The target was the regulatory protein RecX from Oceanospirillum.

Target sequence: MAAKKLTTESEIFQAAIDLLSRRDYAAGELKQKLLAKTGPAEAESSEGDGFDEPVEPQVSPRELIERVIIRVQEAGYQSDERYIEMLVRARKERGYGPQFIAQYLQQYKLDSLLVEEYIDSRDPEWKEYALRQLEKKYRQPSDDFKERQKQQRHLYQRGFNSDQIRWAMSRFDEDTI

Starting minibinder sequence: DEEDEEDEFYELTLSDLEFIFSFFVEALEAFASGEEDPEETYLNLEAARDNFLDALREFIEQQ

This is the structural model for those sequences.
């Protein structure tokens, strides 16, 4: 027997509420999770043959999910803006820079102007987060050119820009005991 | 005494790992293509690999 699949708008709505009670979601992510939980069980037509009159189209799982998404948005349970704020904060705390986070958010086709409100690479706090990431990953600065380049490339791979990296590396040198 | 007790916002997900892995793939393709400086592209590949391995370890520890 397969996993229990949701088949009605009411069941899908309850699943959406349960997901949203635990954390914020982008609408696109929520759709993906709901689609994985739904199935076409109500589309079990026992009759597929014959020349019966055109039957009104049955509502697809995707259409039911779209209805649910609209409902949770209108009720204020789902907000792309809250998702963006929470994601930016969470990934910043994990040592990811603005370029990484902006690229990550593109997968959900979020409003670029809205994303830019929460990711301003000119904000000086990014420099502090870059330094914090160096301190977390490397215990001490190094005089060795190759090791210093490795530290800079780590920050680059984490999505920090050149100005942020330069500032953090310079400050990291000054914090040596 | 430096235990991090307040990181409850988001755990890493499989989607995060797939995204981070894509950077490793891009770095690998850049190195393999030979269109850029091979020393530069190799160092970038090494950094992308390390970044992915860090994320993977964190993900496993969450389970």
């Amino acid at each position: 027997m397969a996993a229990k699949k949701l088949t009605t708008e009411s069941e899908i709505f309850q699943a959406a509420i349960d997901l949203l009670s635990r954390r914020d979601y982008a609408a696109g992510e929520l759709k993906q999770k709901l689609l994985a939980k739904t199935g076409p069980a109500e589309a079990e037509s026992s009759e597929g043959d014959g020349f019966d009159e055109p039957v009104e189209p049955q509502v697809s799982p995707r259409e039911l999910i779209e209805r649910v998404i609209i409902r949770v948005q209108e009720a204020g349970y789902q907000s792309d803006e809250r998702y963006i704020e929470m994601l930016v904060r969470a990934r910043k705390e994990r040592g990811y820079g603005p370029q990484f986070i902006a690229q990550y958010l593109q997968q959900y086709k979020l409003d670029s102007l809205l994303v830019e409100e929460y990711i301003d690479s000119r904000d000086p706090e990014w420099k502090e987060y870059a330094l914090r990431q160096l301190e977390k990953k490397y215990r001490q600065p190094s005089d060795d050119f190759k090791e210093r380049q490795k530290q800079q490339r780590h920050l680059y791979q984490r999505g920090f820009n050149s100005d942020q990296i330069r500032w953090a590396m310079s400050r990291f040198d000054e914090d040596t005991i | 005494d430096e235990e991090d007790e307040e990181d409850e916002f988001y755990e890493l997900t499989l989607s995060d790992l797939e995204f981070i892995f894509s950077f490793f793939v891009e770095a690998l393709e850049a190195f393999a293509s030979g269109e850029e400086d091979p020393e530069e592209t190799y160092l970038n590949l090494e950094a992308a690999r390390d970044n992915f391995l860090d994320a993977l370890r964190e993900f496993i520890e969450q389970q």

All structures and binding effects described here were predicted by computation rather than measured.

The first variant combined F19Y and L43W and was predicted to bind much more weakly than the starting design. In the binder's second helix, Tyr19 lay against the target's Phe100, Gln103 and Tyr104, as Phe19 had. In the third helix, Trp43 took over the leucine's contact with the target's Arg153. The added hydroxyl or the bulkier ring may have fitted poorly, but the unchanged contacts did not explain the loss.

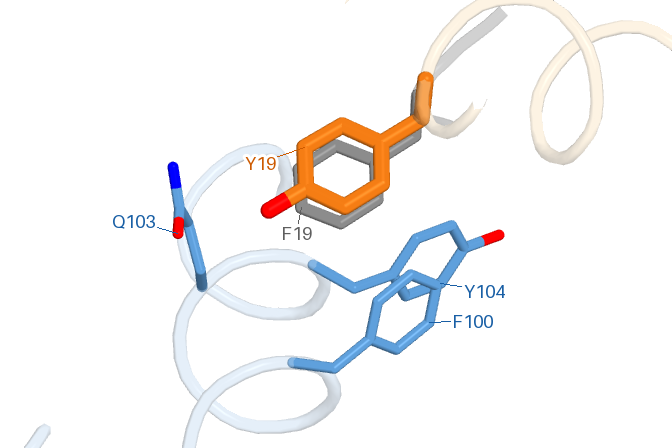
The F19Y swap, with the old side chain in gray, the new one in orange and the target's Phe100, Gln103 and Tyr104 in blue. In every panel, a dashed line is a polar contact in that particular model; only those that persist from model to model count as bonds in the text.

With L12Y and N51Y, the binder was predicted to bind more weakly. Tyr12, in the loop before the second helix, kept the contact with the target's Arg94 and added a hydrogen bond to its Tyr96. Tyr51, in the third helix, rested against the target's Tyr96, Phe100 and Arg158 but gave up the asparagine's hydrogen bond to Arg158. The extra aromatic contact apparently did not make up for that bond or for the added bulk.

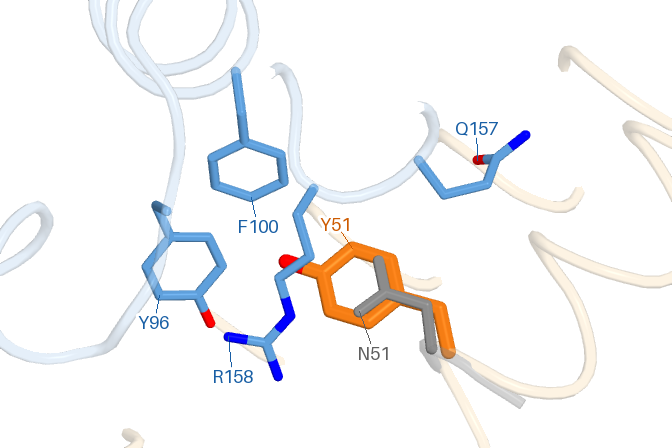
The N51Y swap beside the target's Tyr96, Phe100, Gln157 and Arg158.

A variant carrying T13W, S15L, F19W and D54Q was predicted to bind far more weakly, and it could not be placed reliably on the target. Thr13 had only grazed the target's Tyr104, but Ser15 had hydrogen-bonded to its Gln107 and Asp54 had formed a salt bridge with its Lys137. Leucine cannot supply such a hydrogen bond, glutamine has no charge, and tryptophan may have crowded the site of Phe19. Any of these could have contributed.

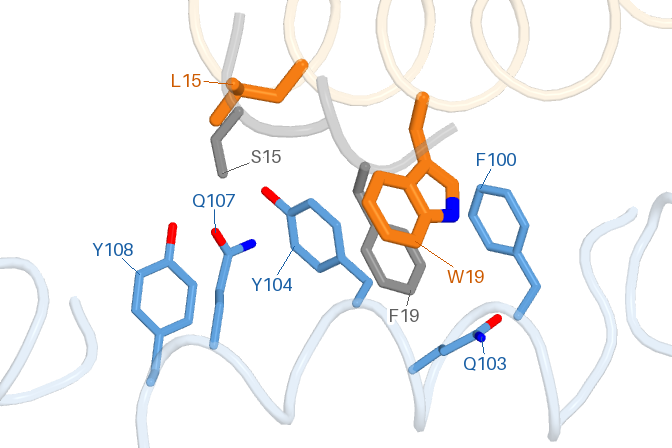
F19W and S15L with the target's Phe100, Gln103, Tyr104, Gln107 and Tyr108.

The swaps F19E, E40H and E58D gave a binder predicted to bind much more weakly, again with no dependable binding position. Glu19 put a charge where a ring had met a largely aromatic surface. In the third helix, His40 removed the acid that had paired with the target's Arg153, and Asp58 shortened the one paired with its Arg94. The lost ring and lost charge seemed the likelier causes.

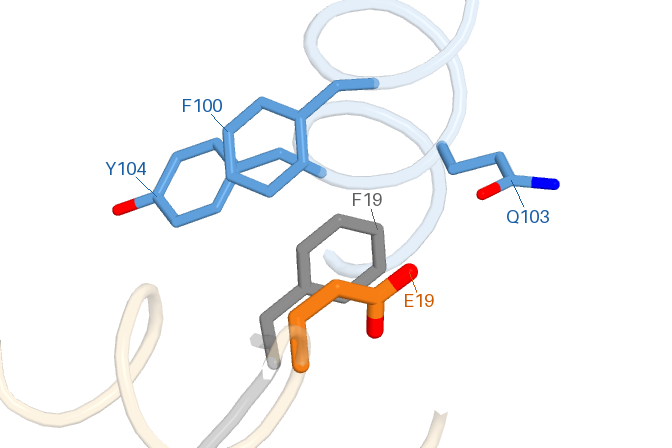
F19E next to the target's Phe100, Gln103 and Tyr104.

Together, F9M, Y10E, N51Q and E58H were predicted to make the design bind far more weakly, and left its placement uncertain. In the first helix, Phe9 and Tyr10 had covered the target's Met86 and Ala90, a nonpolar patch that probably suited glutamate badly. The variant also lengthened the side chain bonded to the target's Arg158 and removed the negative charge facing its Arg94. The starting design remained the current lead.

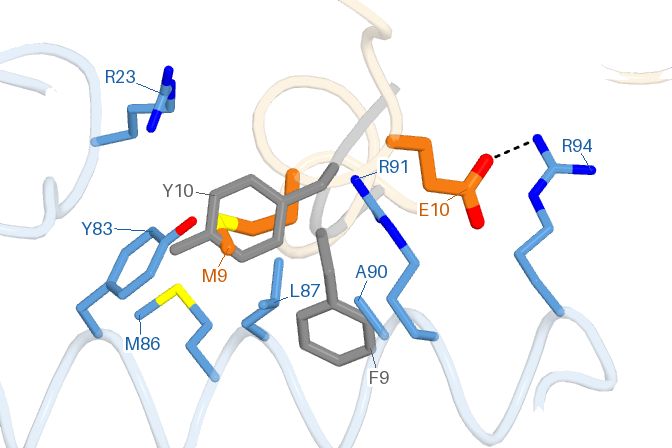
F9M and Y10E among nearby target residues, including Met86, Leu87 and Ala90.

The variant with E5N and F9L was predicted to bind more tightly and became the current lead. Position 5, in the loop at the binder's start, made no lasting contact with the target before or after. Leu9 only brushed the target's Met86, Arg89 and Ala90, whereas Phe9 had sat against Met86. In this design, the binder's Tyr10 lay against the target's Arg23, Met86, Leu87 and Ala90. The smaller leucine may have let this segment settle differently, though neither swap was tested alone.

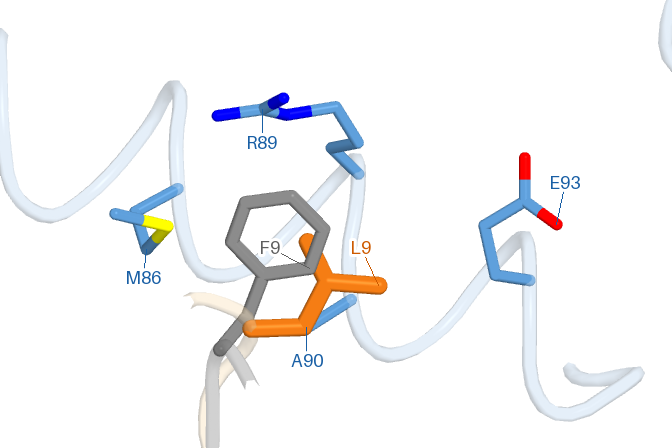
F9L near the target's Met86, Arg89, Ala90 and Glu93.

Adding D16E, I20K and F23W, all in the second helix, produced a variant predicted to bind more weakly than the current lead. Glu16 preserved the aspartate's salt bridge to the target's Arg91 and its contact with Tyr104. Lys20 kept the isoleucine's contact with the target's Phe100 but left Tyr96, bonding instead to the backbone of Gln157. The binder's Trp23 stayed on Phe100 and also reached Gln157. Its third helix gained contacts with the target's His154 and Gln157, while Leu43 and Asn44 lost theirs with Arg153. That rearrangement, or a charge beside the aromatic patch, may have been the cost.

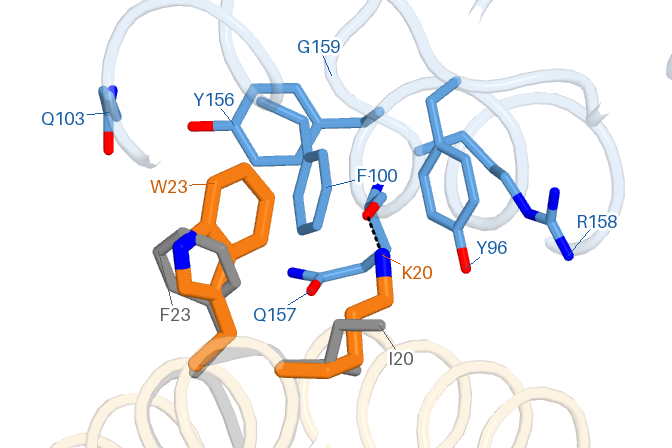
I20K and F23W with surrounding target residues, including Tyr96, Phe100 and Gln157.

E8R with D16I was predicted to bind much more weakly, and no reliable complex emerged. The binder's Glu8 had lightly touched the target's Arg89, so the swap risked bringing like charges together. Ile16 could not replace the aspartate's salt bridge to the target's Arg91. Both swaps removed acids facing a basic surface, a plausible reason for the decline.

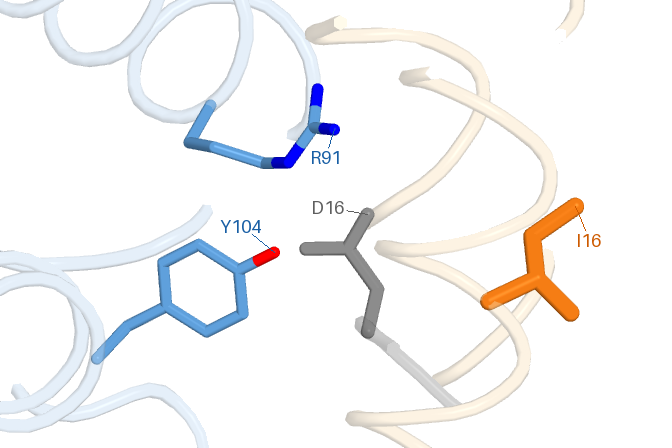
D16I with the target's Arg91 and Tyr104, the variant laid onto the earlier design's pose.

The next variant, E11L with D54L, was predicted to bind far more weakly. Loop residue 11 still hydrogen-bonded to the target's Arg91 through its backbone, which needs no particular side chain. Leu54 lost the salt bridge to the target's Lys137 and merely skimmed that residue, His154 and Arg158. Although the binder's Leu9 and Tyr10 gained contacts, a hydrocarbon side chain was probably a poor partner for this basic cluster.

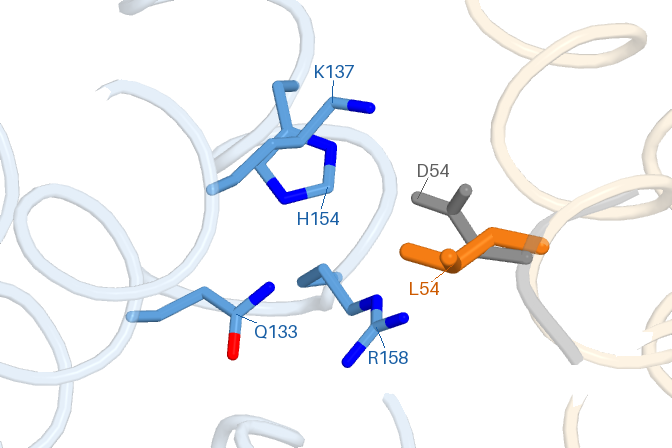
D54L facing the target's Gln133, Lys137, His154 and Arg158.

Pairing Y10F with L43K left the design predicted to bind much more weakly. Phe10 stayed on the target's Ala90 but lost the tyrosine's contacts with Arg23, Met86 and Leu87, and its backbone hydrogen bond moved from Arg91 to Arg94. Lys43 gained a hydrogen bond to the target's Gln149, yet placed a positive charge against Arg153. Either the reduced packing or charge repulsion could have outweighed the new bond and the contacts gained by the binder's Leu9.

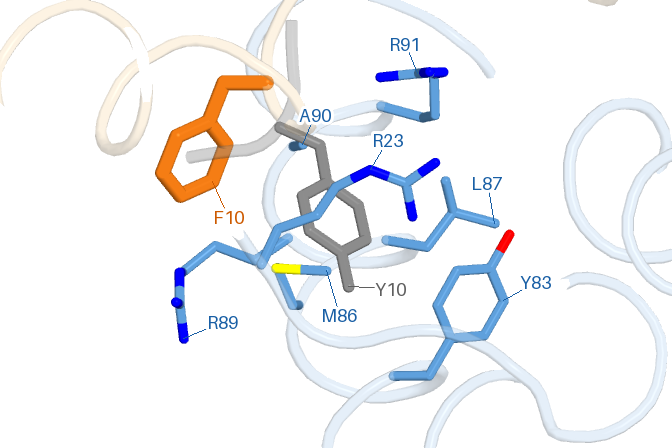
Y10F among nearby target residues, including Arg23, Met86, Leu87, Ala90 and Arg91.

A variant with L9M, Y10L, D16M and F19Y was predicted to bind more weakly, and it sat differently on the target. Met9 only grazed the target's Arg94, and Leu10 held no stable contact. Met16 left the target's Arg91 and Tyr104 for Tyr96 and Phe100, while Tyr19 moved off Tyr104 toward Gln99 and Gly159. The binder's Glu11 lost its backbone bond to Arg91 and approached the like-charged Glu29 of the target, and Glu58 lost its salt bridge to Arg94. New backbone hydrogen bonds with the target's Gln157 apparently did not compensate.

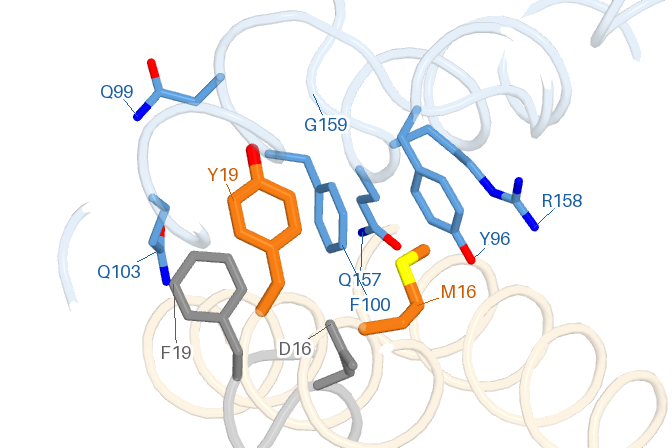
F19Y and D16M near target residues including Tyr96, Gln99 and Phe100, with the old binder laid onto the new pose.

With E2P, E11Y and F23L, the design was predicted to bind more tightly, and it took over as the current lead. Position 2 still had no regular partner, Tyr11 retained the backbone bond to the target's Arg91, and the binder's Leu23 covered the target's Phe100 as phenylalanine had. The new contacts appeared elsewhere: the binder's Glu6 and Asp7 formed salt bridges with the target's Lys33 and Arg22, respectively, and Glu6 made a backbone hydrogen bond with its Arg23. These may have helped, but could not be traced to one swap.

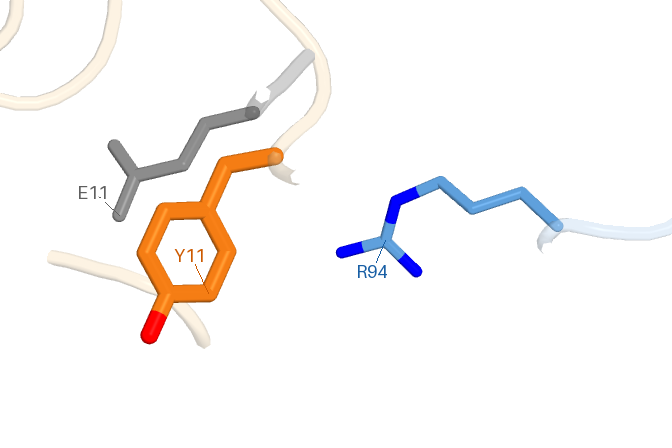
E11Y beside the target's Arg94.

The combination of L9F, S15F, D16Q and N44W was predicted to bind far more weakly and yielded no trustworthy placement. In the current lead, Leu9 nestled against the target's Arg23, Tyr83, Met86 and Leu87, Ser15 hydrogen-bonded to its Tyr104 and Tyr108, and Asn44 bonded to its Arg153. Large rings at these positions may have crowded the interface while removing polar bonds. Gln16 also lacked the charge needed for a salt bridge to the target's Arg91.

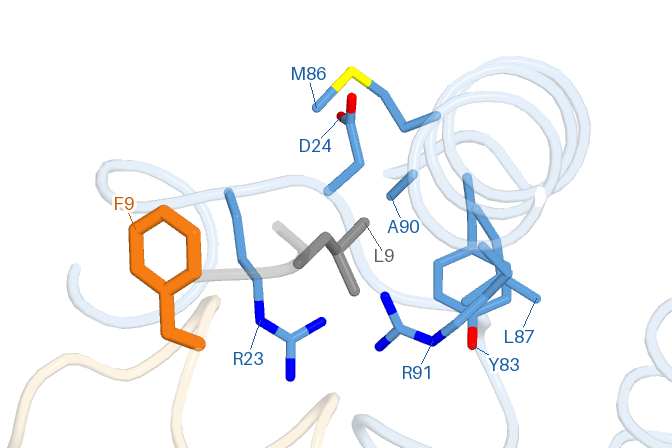
L9F near target residues including Arg23, Tyr83, Met86 and Leu87, the variant laid onto the earlier design's pose.

The variant carrying D1S, D16E, N44D and D54E was predicted to bind more tightly and became the current lead. Position 1 remained without a steady contact. Glu16 kept the salt bridge to the target's Arg91 and the contact with Tyr104, and now also lay along the arginine. Asp44 turned a hydrogen bond with the target's Arg153 into a salt bridge, and the longer Glu54 reached both Lys137 and Arg158. Better pairing with these basic residues probably outweighed the loss of the contacts made by the binder's Glu6 and Asp7. D16E had earlier appeared in a variant predicted to be weaker, so its own contribution remained uncertain.

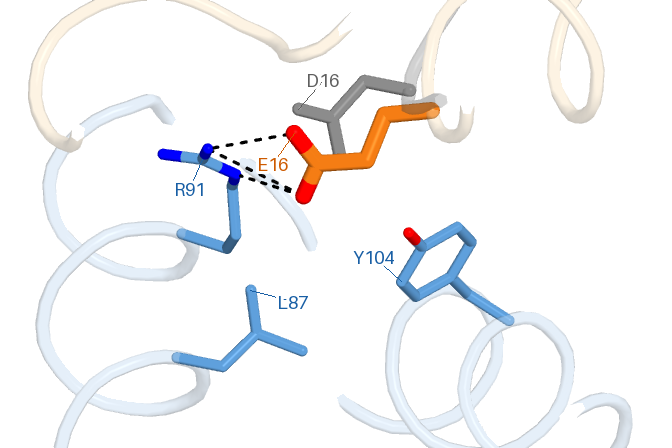
D16E with the target's Leu87, Arg91 and Tyr104.

L12P with Q62A was predicted to bind about as tightly as the current lead, and was not retained. Leu12 had rested on the target's Arg91 and Tyr96, whereas proline only brushed Arg91. Position 62, at the end of the third helix, had no steady partner in either form. The binder's Glu8 and Tyr10 gained contacts with the target's Arg23 and Arg94, perhaps offsetting those lost between Ile20 and the target's Tyr96 and between Glu40 and its Arg153.

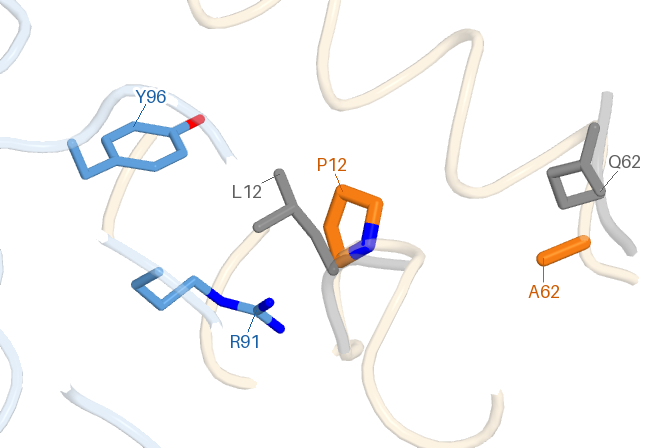
The L12P and Q62A variant near the target's Arg91 and Tyr96.

When L12P was combined with E58D, predicted binding again hardly changed, and the current lead stood. Pro12 made only light contact, and the binder's Ile20 and Glu40 lost the same partners as before. Ser15 gained a hydrogen bond to the target's Gln107, and Leu43 and Asp44 gained packing against its Gln149 and Arg153. Asp58 preserved the salt bridge to the target's Arg94, suggesting that charge mattered more than length there.

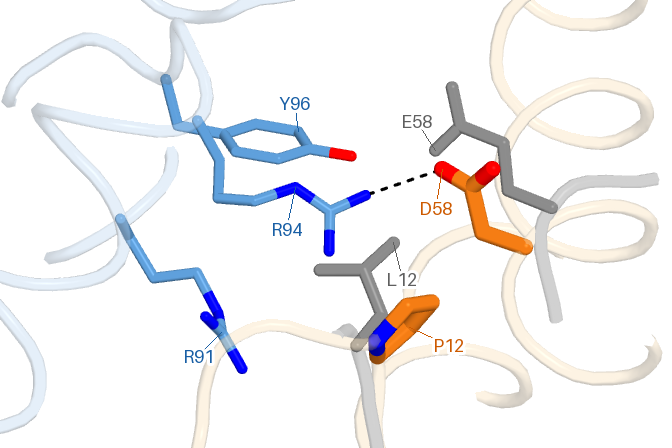
L12P and E58D with the target's Arg91, Arg94 and Tyr96.

The variant with E40A and E58L was predicted to bind more weakly. Ala40 lost the salt bridge to the target's Arg153, and Leu58 kept only a glancing contact with its Arg94. Since the Glu40 bridge had vanished in both L12P variants without a net penalty, losing the acid at 58 may have mattered more, although the swaps were not separated.

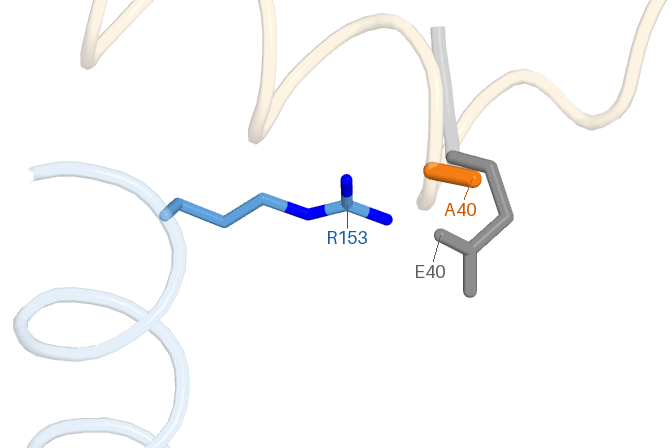
E40A next to the target's Arg153.

The best design overall was therefore the one completed by D1S, D16E, N44D and D54E, which also carried E2P, E5N, F9L, E11Y and F23L. It was predicted to bind much more tightly than the starting design, with a confidently modelled interface.

Final sequence: SPEDNEDELYYLTLSELEFIFSLFVEALEAFASGEEDPEETYLDLEAARDNFLEALREFIEQQ

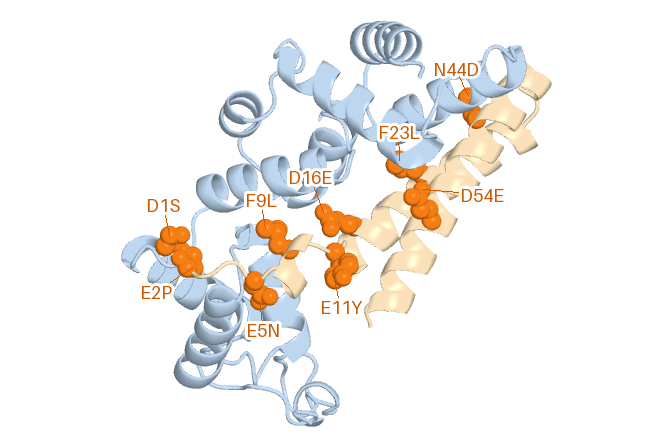
The final complex, with the target in pale blue, the binder in pale orange and side chains that differ from the start as orange spheres.

The predictions favored a binder with a nonpolar center and acids around it, though every swap was tested alongside others. At the center, the binder's Phe19, Ile20 and Leu23 covered the target's Phe100, with Phe19 also meeting Gln103 and Tyr104, and Ile20 meeting Tyr96. Acids at binder positions 16, 54 and 58 paired with the target's Arg91, its Lys137 and Arg158, and its Arg94, respectively, while those at 40 and 44 shared its Arg153. The favored design also kept leucine at 9 and 43, tyrosine at 10, backbone hydrogen bonds from 9 through 11 to the target's Arg91 and Arg94, and small hydrogen-bonding side chains at 15 and 51. Binder position 12 tolerated proline, and 58 tolerated either acid. The predictions argued against neutralizing the acids at 16, 54 or 58, placing positive charge beside the target's arginines or aromatic patch, replacing Tyr10 or Phe19, and introducing large rings at 15, 43, 44 or 51.